A phenylalanine in a loop of the target, an MBG domain-containing protein from Komagataeibacter, was the landmark of the site, meeting both the framework and CDR2 of a 120-residue nanobody. The structures and outcomes described here were computed, and remain plausible but unverified predictions.

Target sequence: MTITAQNYILYRTTALTYQPASYTGIDGKTVTPAAVTTQAVGYVVGTQMLFSLTGITVPAGFAYALDADGKYPVGSIYTPPAAS

Starting binder: EVQLVESGGGVVQPGGSLRLSCAASGFTFSESNMYWYRQAAGIERELIASITSNGTTDYVDSVKGRFTISRDNSENTMYLQMNSLRAEDTGLYYCAAFLLGRGETAREYWGQGTLVTVSS

Predicted structure:
């Protein structure tokens, strides 16, 4: 049995949003734009060749999944299978 | 700025040993998973060893038992101890880190590599 690296994806489990800066409008009042979602749940932020996920540190709000066939490039949406 | 600098490569006879170093800066080394790749001429880079932030190691079969990856978080440095070197181990050796970067995307960062030549 040969141990080789396989493709894994890192994807969001919580959305990434940001708050655009407030500015002063022509009437002198502060305008605060609505928050923007830039990466939805399931957004693939990166791909990586790994031997396994054993002991891998996963940033909060993310998860890894195997994607041996390279179906989920960065920027695509991955929906994990329902828990079995 | 993320920087990874490999060193310790050289020319060695078969059966010999080398210890490679990877000096890291510009990110939180102690929280990062770290990797060694190698690239022989005309071949794609191959992941050969990995070490997680918690110290869990893995290796490609061709180097198991001969190479040992380690890390020193106090020195922001990763190592690859290479023993029982063979001609097939000749190549450029790169250290790498997989990090969340600008724009909240994650990618591998690696240095310029250090050359290991195993010749009889």
């Amino acid at each position: 049995m040969t141990i080789t690296a396989q493709n894994y994806i890192l994807y969001r489990t919580t959305a990434l949003t940001y708050q655009p800066a407030s500015y002063t409008g022509i009437d002198g009042k502060t305008v605060t734009p609505a928050a923007v979602t830039t990466q939805a749940v399931g957004y693939v932020v990166g791909t990586q060749m790994l031997f396994s996920l054993t002991g891998i540190t996963v940033p909060a709000g993310f998860a890894y999944a195997l994607d041996a066939d390279g179906k989920y490039p960065v920027g695509s949406i991955y929906t994990p299978p329902a828990a079995s | 700025e993320v920087q990874l600098v490999e060193s310790g490569g050289g020319v060695v006879q078969p059966g010999g040993s080398l210890r490679l170093s990877c000096a890291a800066s510009g990110f939180t080394f102690s929280e990062s998973n770290m990797y060694w790749y190698r690239q022989a001429a005309g071949i794609e880079r191959e992941l050969i060893a990995s070490i997680t932030s918690n110290g869990t190691t893995d290796y490609v079969d061709s180097v198991k038992g001969r190479f040992t990856i380690s890390r020193d978080n106090s020195e922001n440095t990763m190592y690859l101890q290479m023993n029982s070197l063979r001609a097939e181990d000749t190549g450029l050796y790169y250290c790498a880190a997989f990090l969340l970067g600008r724009g909240e995307t994650a990618r591998e960062y690696w240095g310029q590599g250090t050359l290991v030549t195993v010749s009889s």

Numbering runs sequentially along each chain and follows no antibody scheme. At the start, that phenylalanine, F51, lay against binder residues L47, D58 and V60. The binder's Y35 hydrogen-bonded to target Q48, while CDR3 covered the target strand from V45 to Q48.

## Round 1: T56D and E104G

Binder T56 in CDR2 grazed target T54 and G55, and E104 in CDR3 hydrogen-bonded through its backbone to target Q39. Compared with the starting design, T56D with E104G produced equivalent predicted binding and was not kept. D56 still brushed G55, and G104 retained the bond to Q39, which presumably needed no side chain.

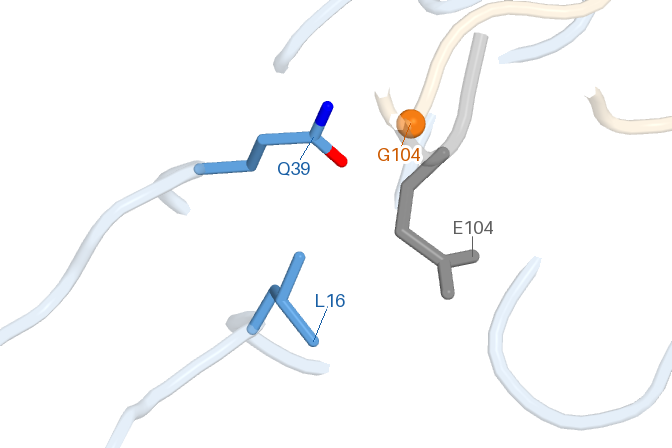
E104G near target L16 and Q39, with the old side chain gray, the new one orange and target residues blue. Here and below, any dashes link polar atoms that lie close in one sampled model; the text goes by what most predictions agree on, which may be fewer bonds.

## Round 2: S53R and Y59R

In CDR2, S53 hydrogen-bonded to target T57, while Y59 skimmed target I3 and F51. By the model's account, S53R with Y59R was a loss for binding. The variant could not be placed reliably on the target. Arginine may have been too long to replace a closely bonded serine, but this round did not separate the substitutions.

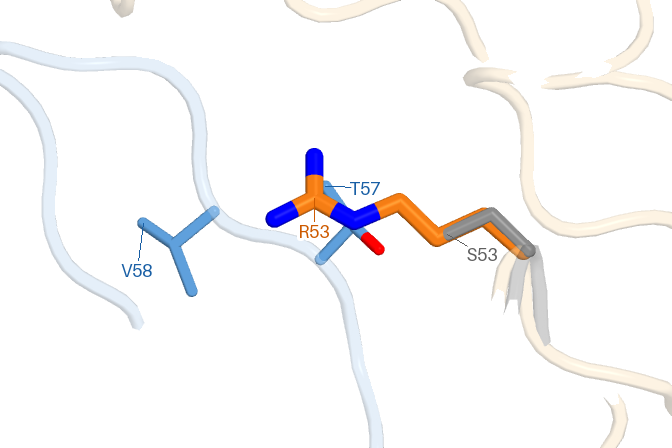
S53R overlaid on the earlier design's pose, beside target T57 and V58.

## Round 3: N33Y

N33 in CDR1 made slight contact with target I56 and T57. In the modelled complex, the N33Y variant bound less favorably than the running best. Its position was uncertain, possibly because an aromatic ring needed more room than this target loop allowed.

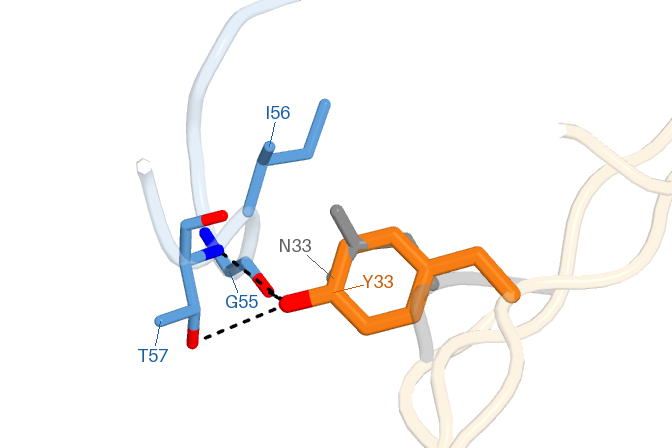
N33Y with target G55, I56 and T57.

## Round 4: T56S and Y59R

Binder T56 lay at the fringe of target T54 and G55, as did Y59 at target I3 and F51. Giving the binder T56S and Y59R brought no change in predicted binding, and neither was retained. Both new residues kept the same light contacts. The tolerance of R59 here pointed to S53R as the likelier problem in round 2.

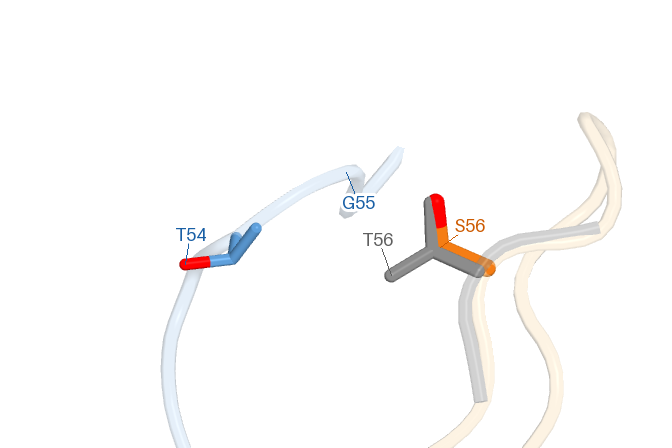
T56S next to target T54 and G55.

## Round 5: F98T and A106H

In CDR3, F98 rested on target G46, T47, Q48 and Y64, while A106 sat against target V45, their backbones joined by a hydrogen bond. F98T with A106H produced looser predicted binding than the running best. No dependable arrangement emerged. Threonine may have covered too little of the strand, or histidine may have crowded the backbone pairing.

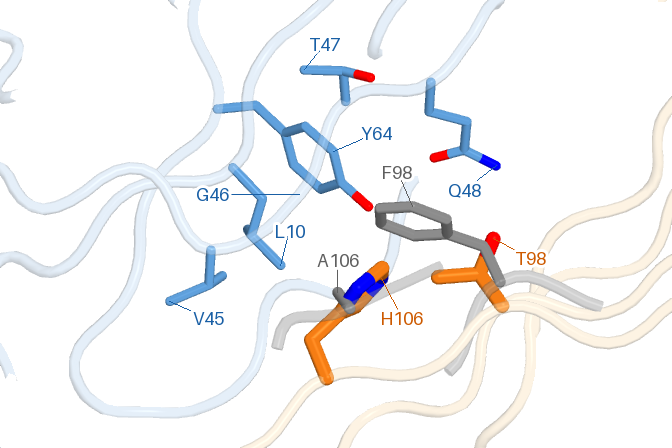
F98T and A106H overlaid on the earlier design's pose, with target L10, V45 to Q48 and Y64.

## Round 6: F98M and L100Y

Binder F98 covered target G46 to Q48 and Y64, and nearby L100 leaned on target P59 and F62. As modelled, F98M with L100Y was a setback for binding. The new contacts could not be assigned with confidence. Losing a flat ring at 98 or bringing a hydroxyl into nonpolar surroundings at 100 could each have been responsible.

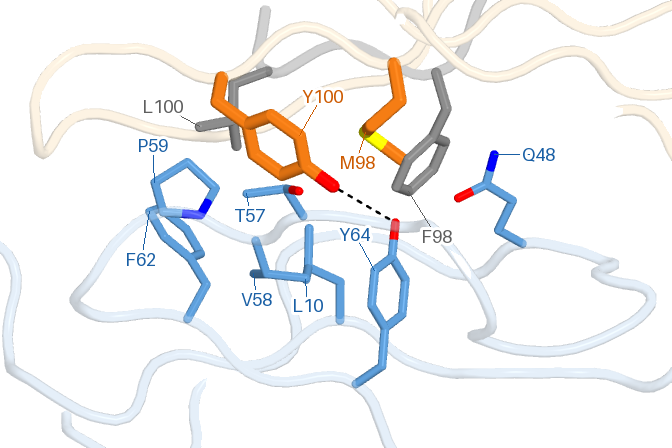
F98M and L100Y among target residues including L10, Q48, P59, F62 and Y64.

## Round 7: T52E and S53E

Binder T52 nestled against target G55 and I56, beside the hydrogen bond from S53 to target T57. In the computed complex, the variant carrying T52E and S53E bound less favorably than the running best. Its placement was unresolved. Adjacent glutamates were perhaps too long, or too costly to strip of water, for such a close approach to an uncharged loop.

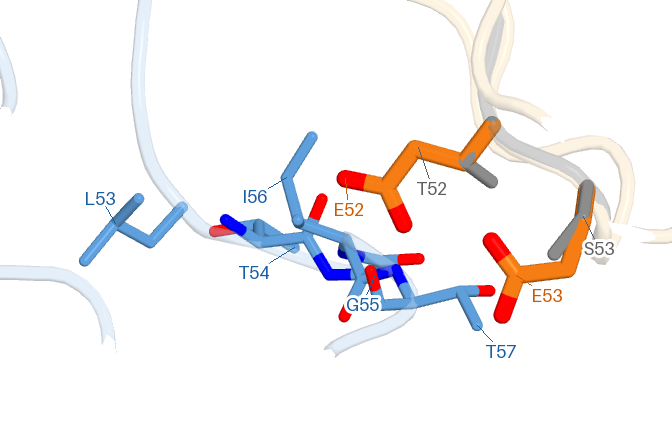
T52E and S53E overlaid on the earlier design's pose, along target L53 to T57.

## Round 8: T105V

T105 in CDR3 lightly touched target Q39, V45 and V74. When the binder took on T105V, predicted binding stayed about the same, and the substitution was dropped. Valine made the same marginal contacts, while binder L100 slipped off target P59. Being close to threonine in size, valine probably reached no further toward the target.

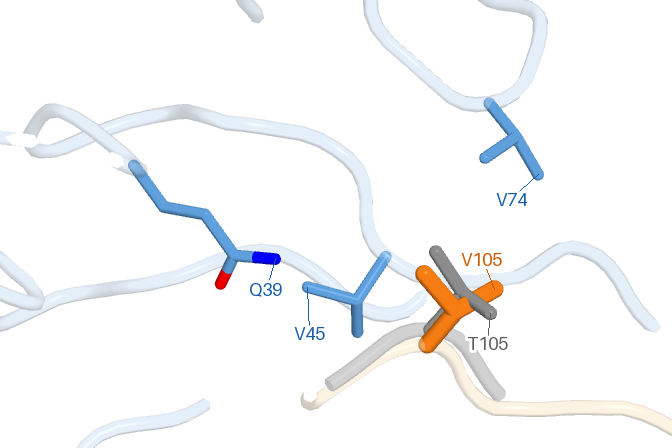
T105V facing target Q39, V45 and V74.

## Round 9: S50D and S53K

In CDR2, S50 brushed target F51 and S53 bonded to target T57. Relative to the running best, S50D with S53K produced looser computed binding. The model gave no trustworthy geometry. A carboxylate beside F51 could have been unfavorable, though every variant with a long, charged residue at binder position 53 had fared worse, always alongside another substitution.

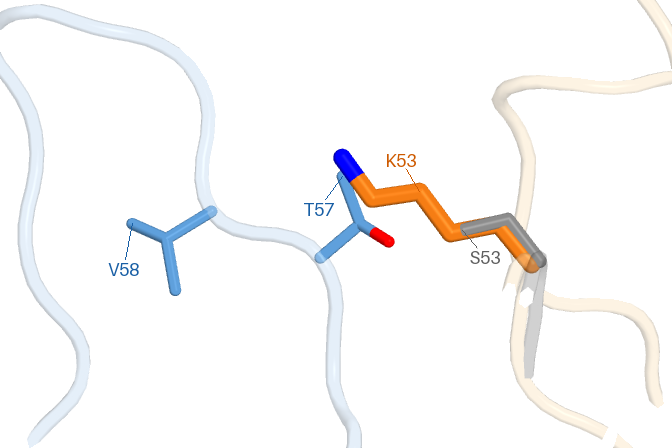
S53K overlaid on the earlier design's pose, near target T57 and V58.

## Round 10: Y59S

Binder Y59 had only glancing contact with target I3 and F51. By the model's account, Y59S was immaterial to binding, so the starting design remained the running best. Serine still grazed F51, although binder D61 lost its contact with target T2 and its hydrogen bond to the I3 backbone. The tyrosine ring appeared to contribute little.

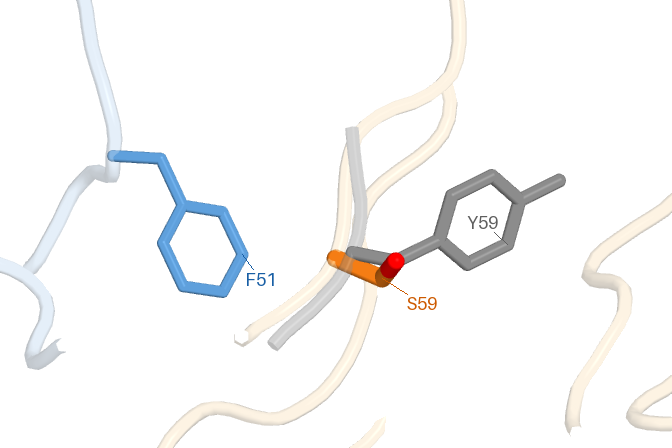
Y59S beside target F51.

## Round 11: D58E and T105L

Binder D58 lay against target F51, while T105 only just reached target Q39, V45 and V74. In the modelled complex, the variant with D58E and T105L bound more favorably than the running best and replaced it. E58 stayed on F51 and added a hydrogen bond to target S52. L105 settled against V45 and V74, while binder L100 lost contact with target P59. Extra reach plausibly helped at either site, which would fit the neutral result for the shorter valine at 105, but neither substitution was tested alone.

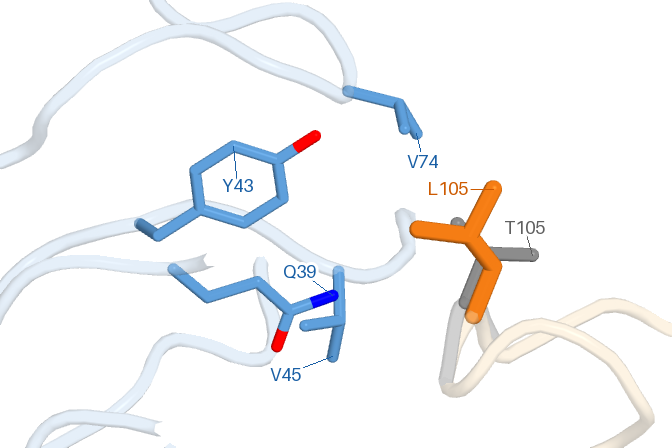
T105L with target Q39, Y43, V45 and V74.

## Round 12: G103D

G103 in CDR3 had no persistent contact with the target. Giving the binder G103D resulted in an improvement in predicted binding, and it was carried forward. Aspartate merely skimmed target Q39, so the contacts did not explain the gain. Replacing a flexible glycine may have steadied the loop.

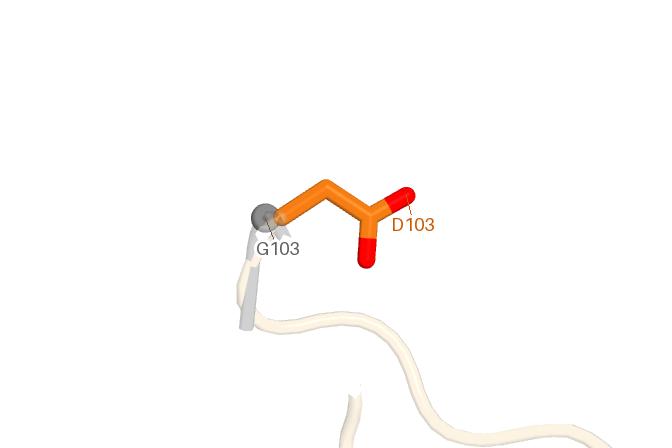
G103D, with no target residue close enough to be drawn.

## Round 13: Y59S and L100F

Binder Y59 still grazed target I3 and F51, and L100 now rested only on target F62. Y59S with L100F produced tighter predicted binding than the running best, and both were kept. S59 remained peripheral, whereas F100 engaged target L10, V45 and F62, suggesting that its ring filled this hydrophobic patch more fully. The tyrosine tried in round 6 had carried an extra hydroxyl and come with F98M. The gain here came even though binder F98 drew away from target G46 and T47 and binder S53 lost its hydrogen bond to target T57.

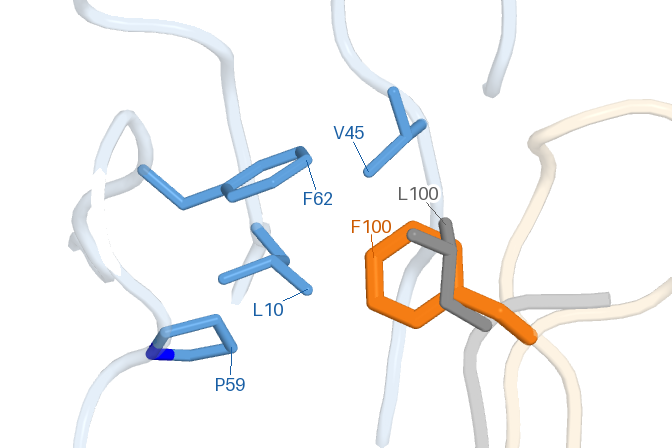
L100F among target L10, V45, P59 and F62.

## Round 14: N33W

Binder N33 now brushed only target I56. As modelled, N33W was a large loss for binding. Tryptophan pressed against target L50 and I56, and binder F98 regained target G46 and T47, but in CDR2, T52 parted from target I56 and T56 from target T54. The bulky ring may have wedged CDR2 away from the target loop, in keeping with the result for tyrosine here.

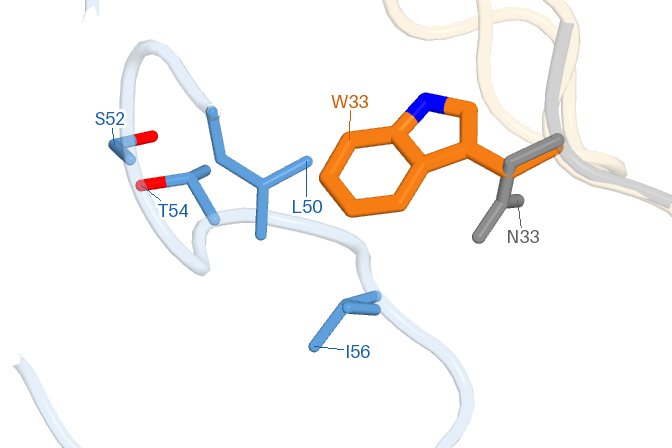
N33W with target L50, S52, T54 and I56.

## Round 15: S59Y

Binder S59 made faint contact with target I3 and F51. In the computed complex, the S59Y variant bound about as favorably as the running best, so serine stayed. The restored tyrosine touched the same residues just as lightly. This reversal singled out L100F as the likely source of the gain in round 13.

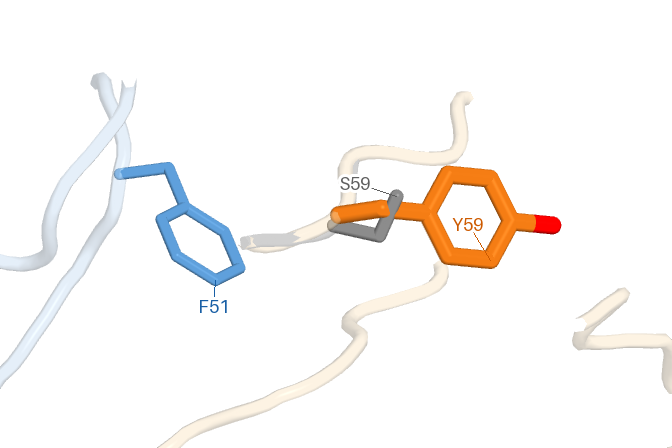
S59Y near target F51.

## Round 16: S50G

In the running best, binder S50 sat against target F51. When the binder took on S50G, the result was no appreciable change in predicted binding, and serine was retained. Glycine only grazed the ring, suggesting that the other binder residues around F51 supplied enough contact.

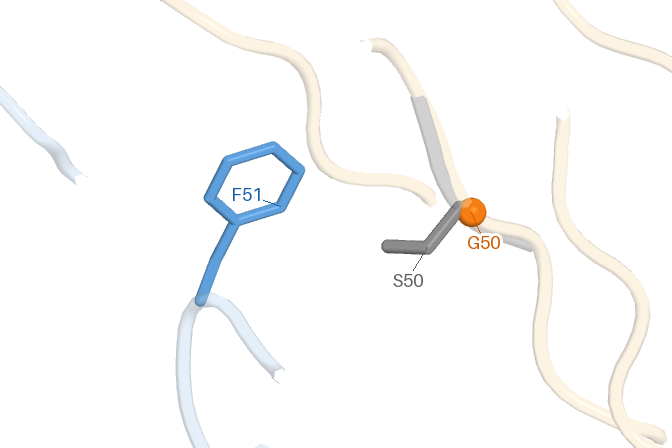
S50G next to target F51.

## Round 17: E108L

E108 in CDR3 lay just within reach of target Q48. Compared with the running best, E108L produced tighter predicted binding and was adopted. Leucine touched Q48 just as lightly, while binder F98 regained contact with target G46. Direct contacts did not account for the gain, though a nonpolar residue here may have helped seat F98.

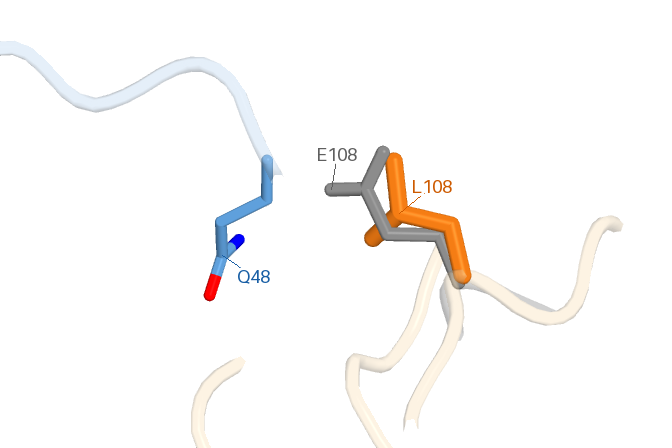
E108L beside target Q48.

## The final design

The best design overall carried D58E, Y59S, L100F, G103D, T105L and E108L. It was predicted to bind far better than the start, with a confidently modelled interface.

Final binder: EVQLVESGGGVVQPGGSLRLSCAASGFTFSESNMYWYRQAAGIERELIASITSNGTTESVDSVKGRFTISRDNSENTMYLQMNSLRAEDTGLYYCAAFLFGRDELARLYWGQGTLVTVSS

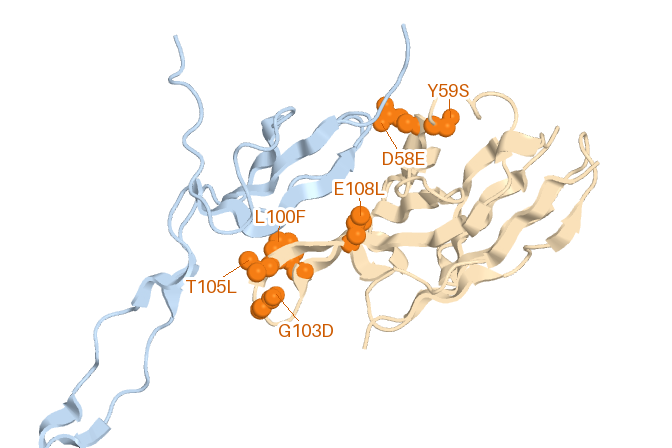
The whole final complex, with the target pale blue, the binder pale orange and side chains that differ from the start as orange spheres.

The predictions favored a binder that covered the target's strands with large nonpolar CDR3 side chains: phenylalanine at 98 over G46 to Q48, phenylalanine at 100 against L10, V45 and F62, and leucine at 105 against V45 and V74. Backbone hydrogen bonds tied binder 104 to target Q39 and binder 106 to target V45. Aspartate at 103 and leucine at 108 were also favored, despite little direct contact.

On the other side of the site, binder L47, S50, E58 and V60 surrounded target F51, with the glutamate long enough to bond to target S52. Binder Y35 bonded to target Q48, and D61 to the backbone of target I3. Small polar residues at binder 52, 54 and 56 fitted the target loop around G55, while positions 56, 59 and 104 tolerated change and 50 accepted glycine.

The predictions argued most clearly against bulky aromatic residues at binder position 33. With less certainty, because those substitutions came in pairs, they also disfavored long charged residues at 52 and 53, aspartate at 50, tyrosine at 100, histidine at 106 and the loss of the ring at 98.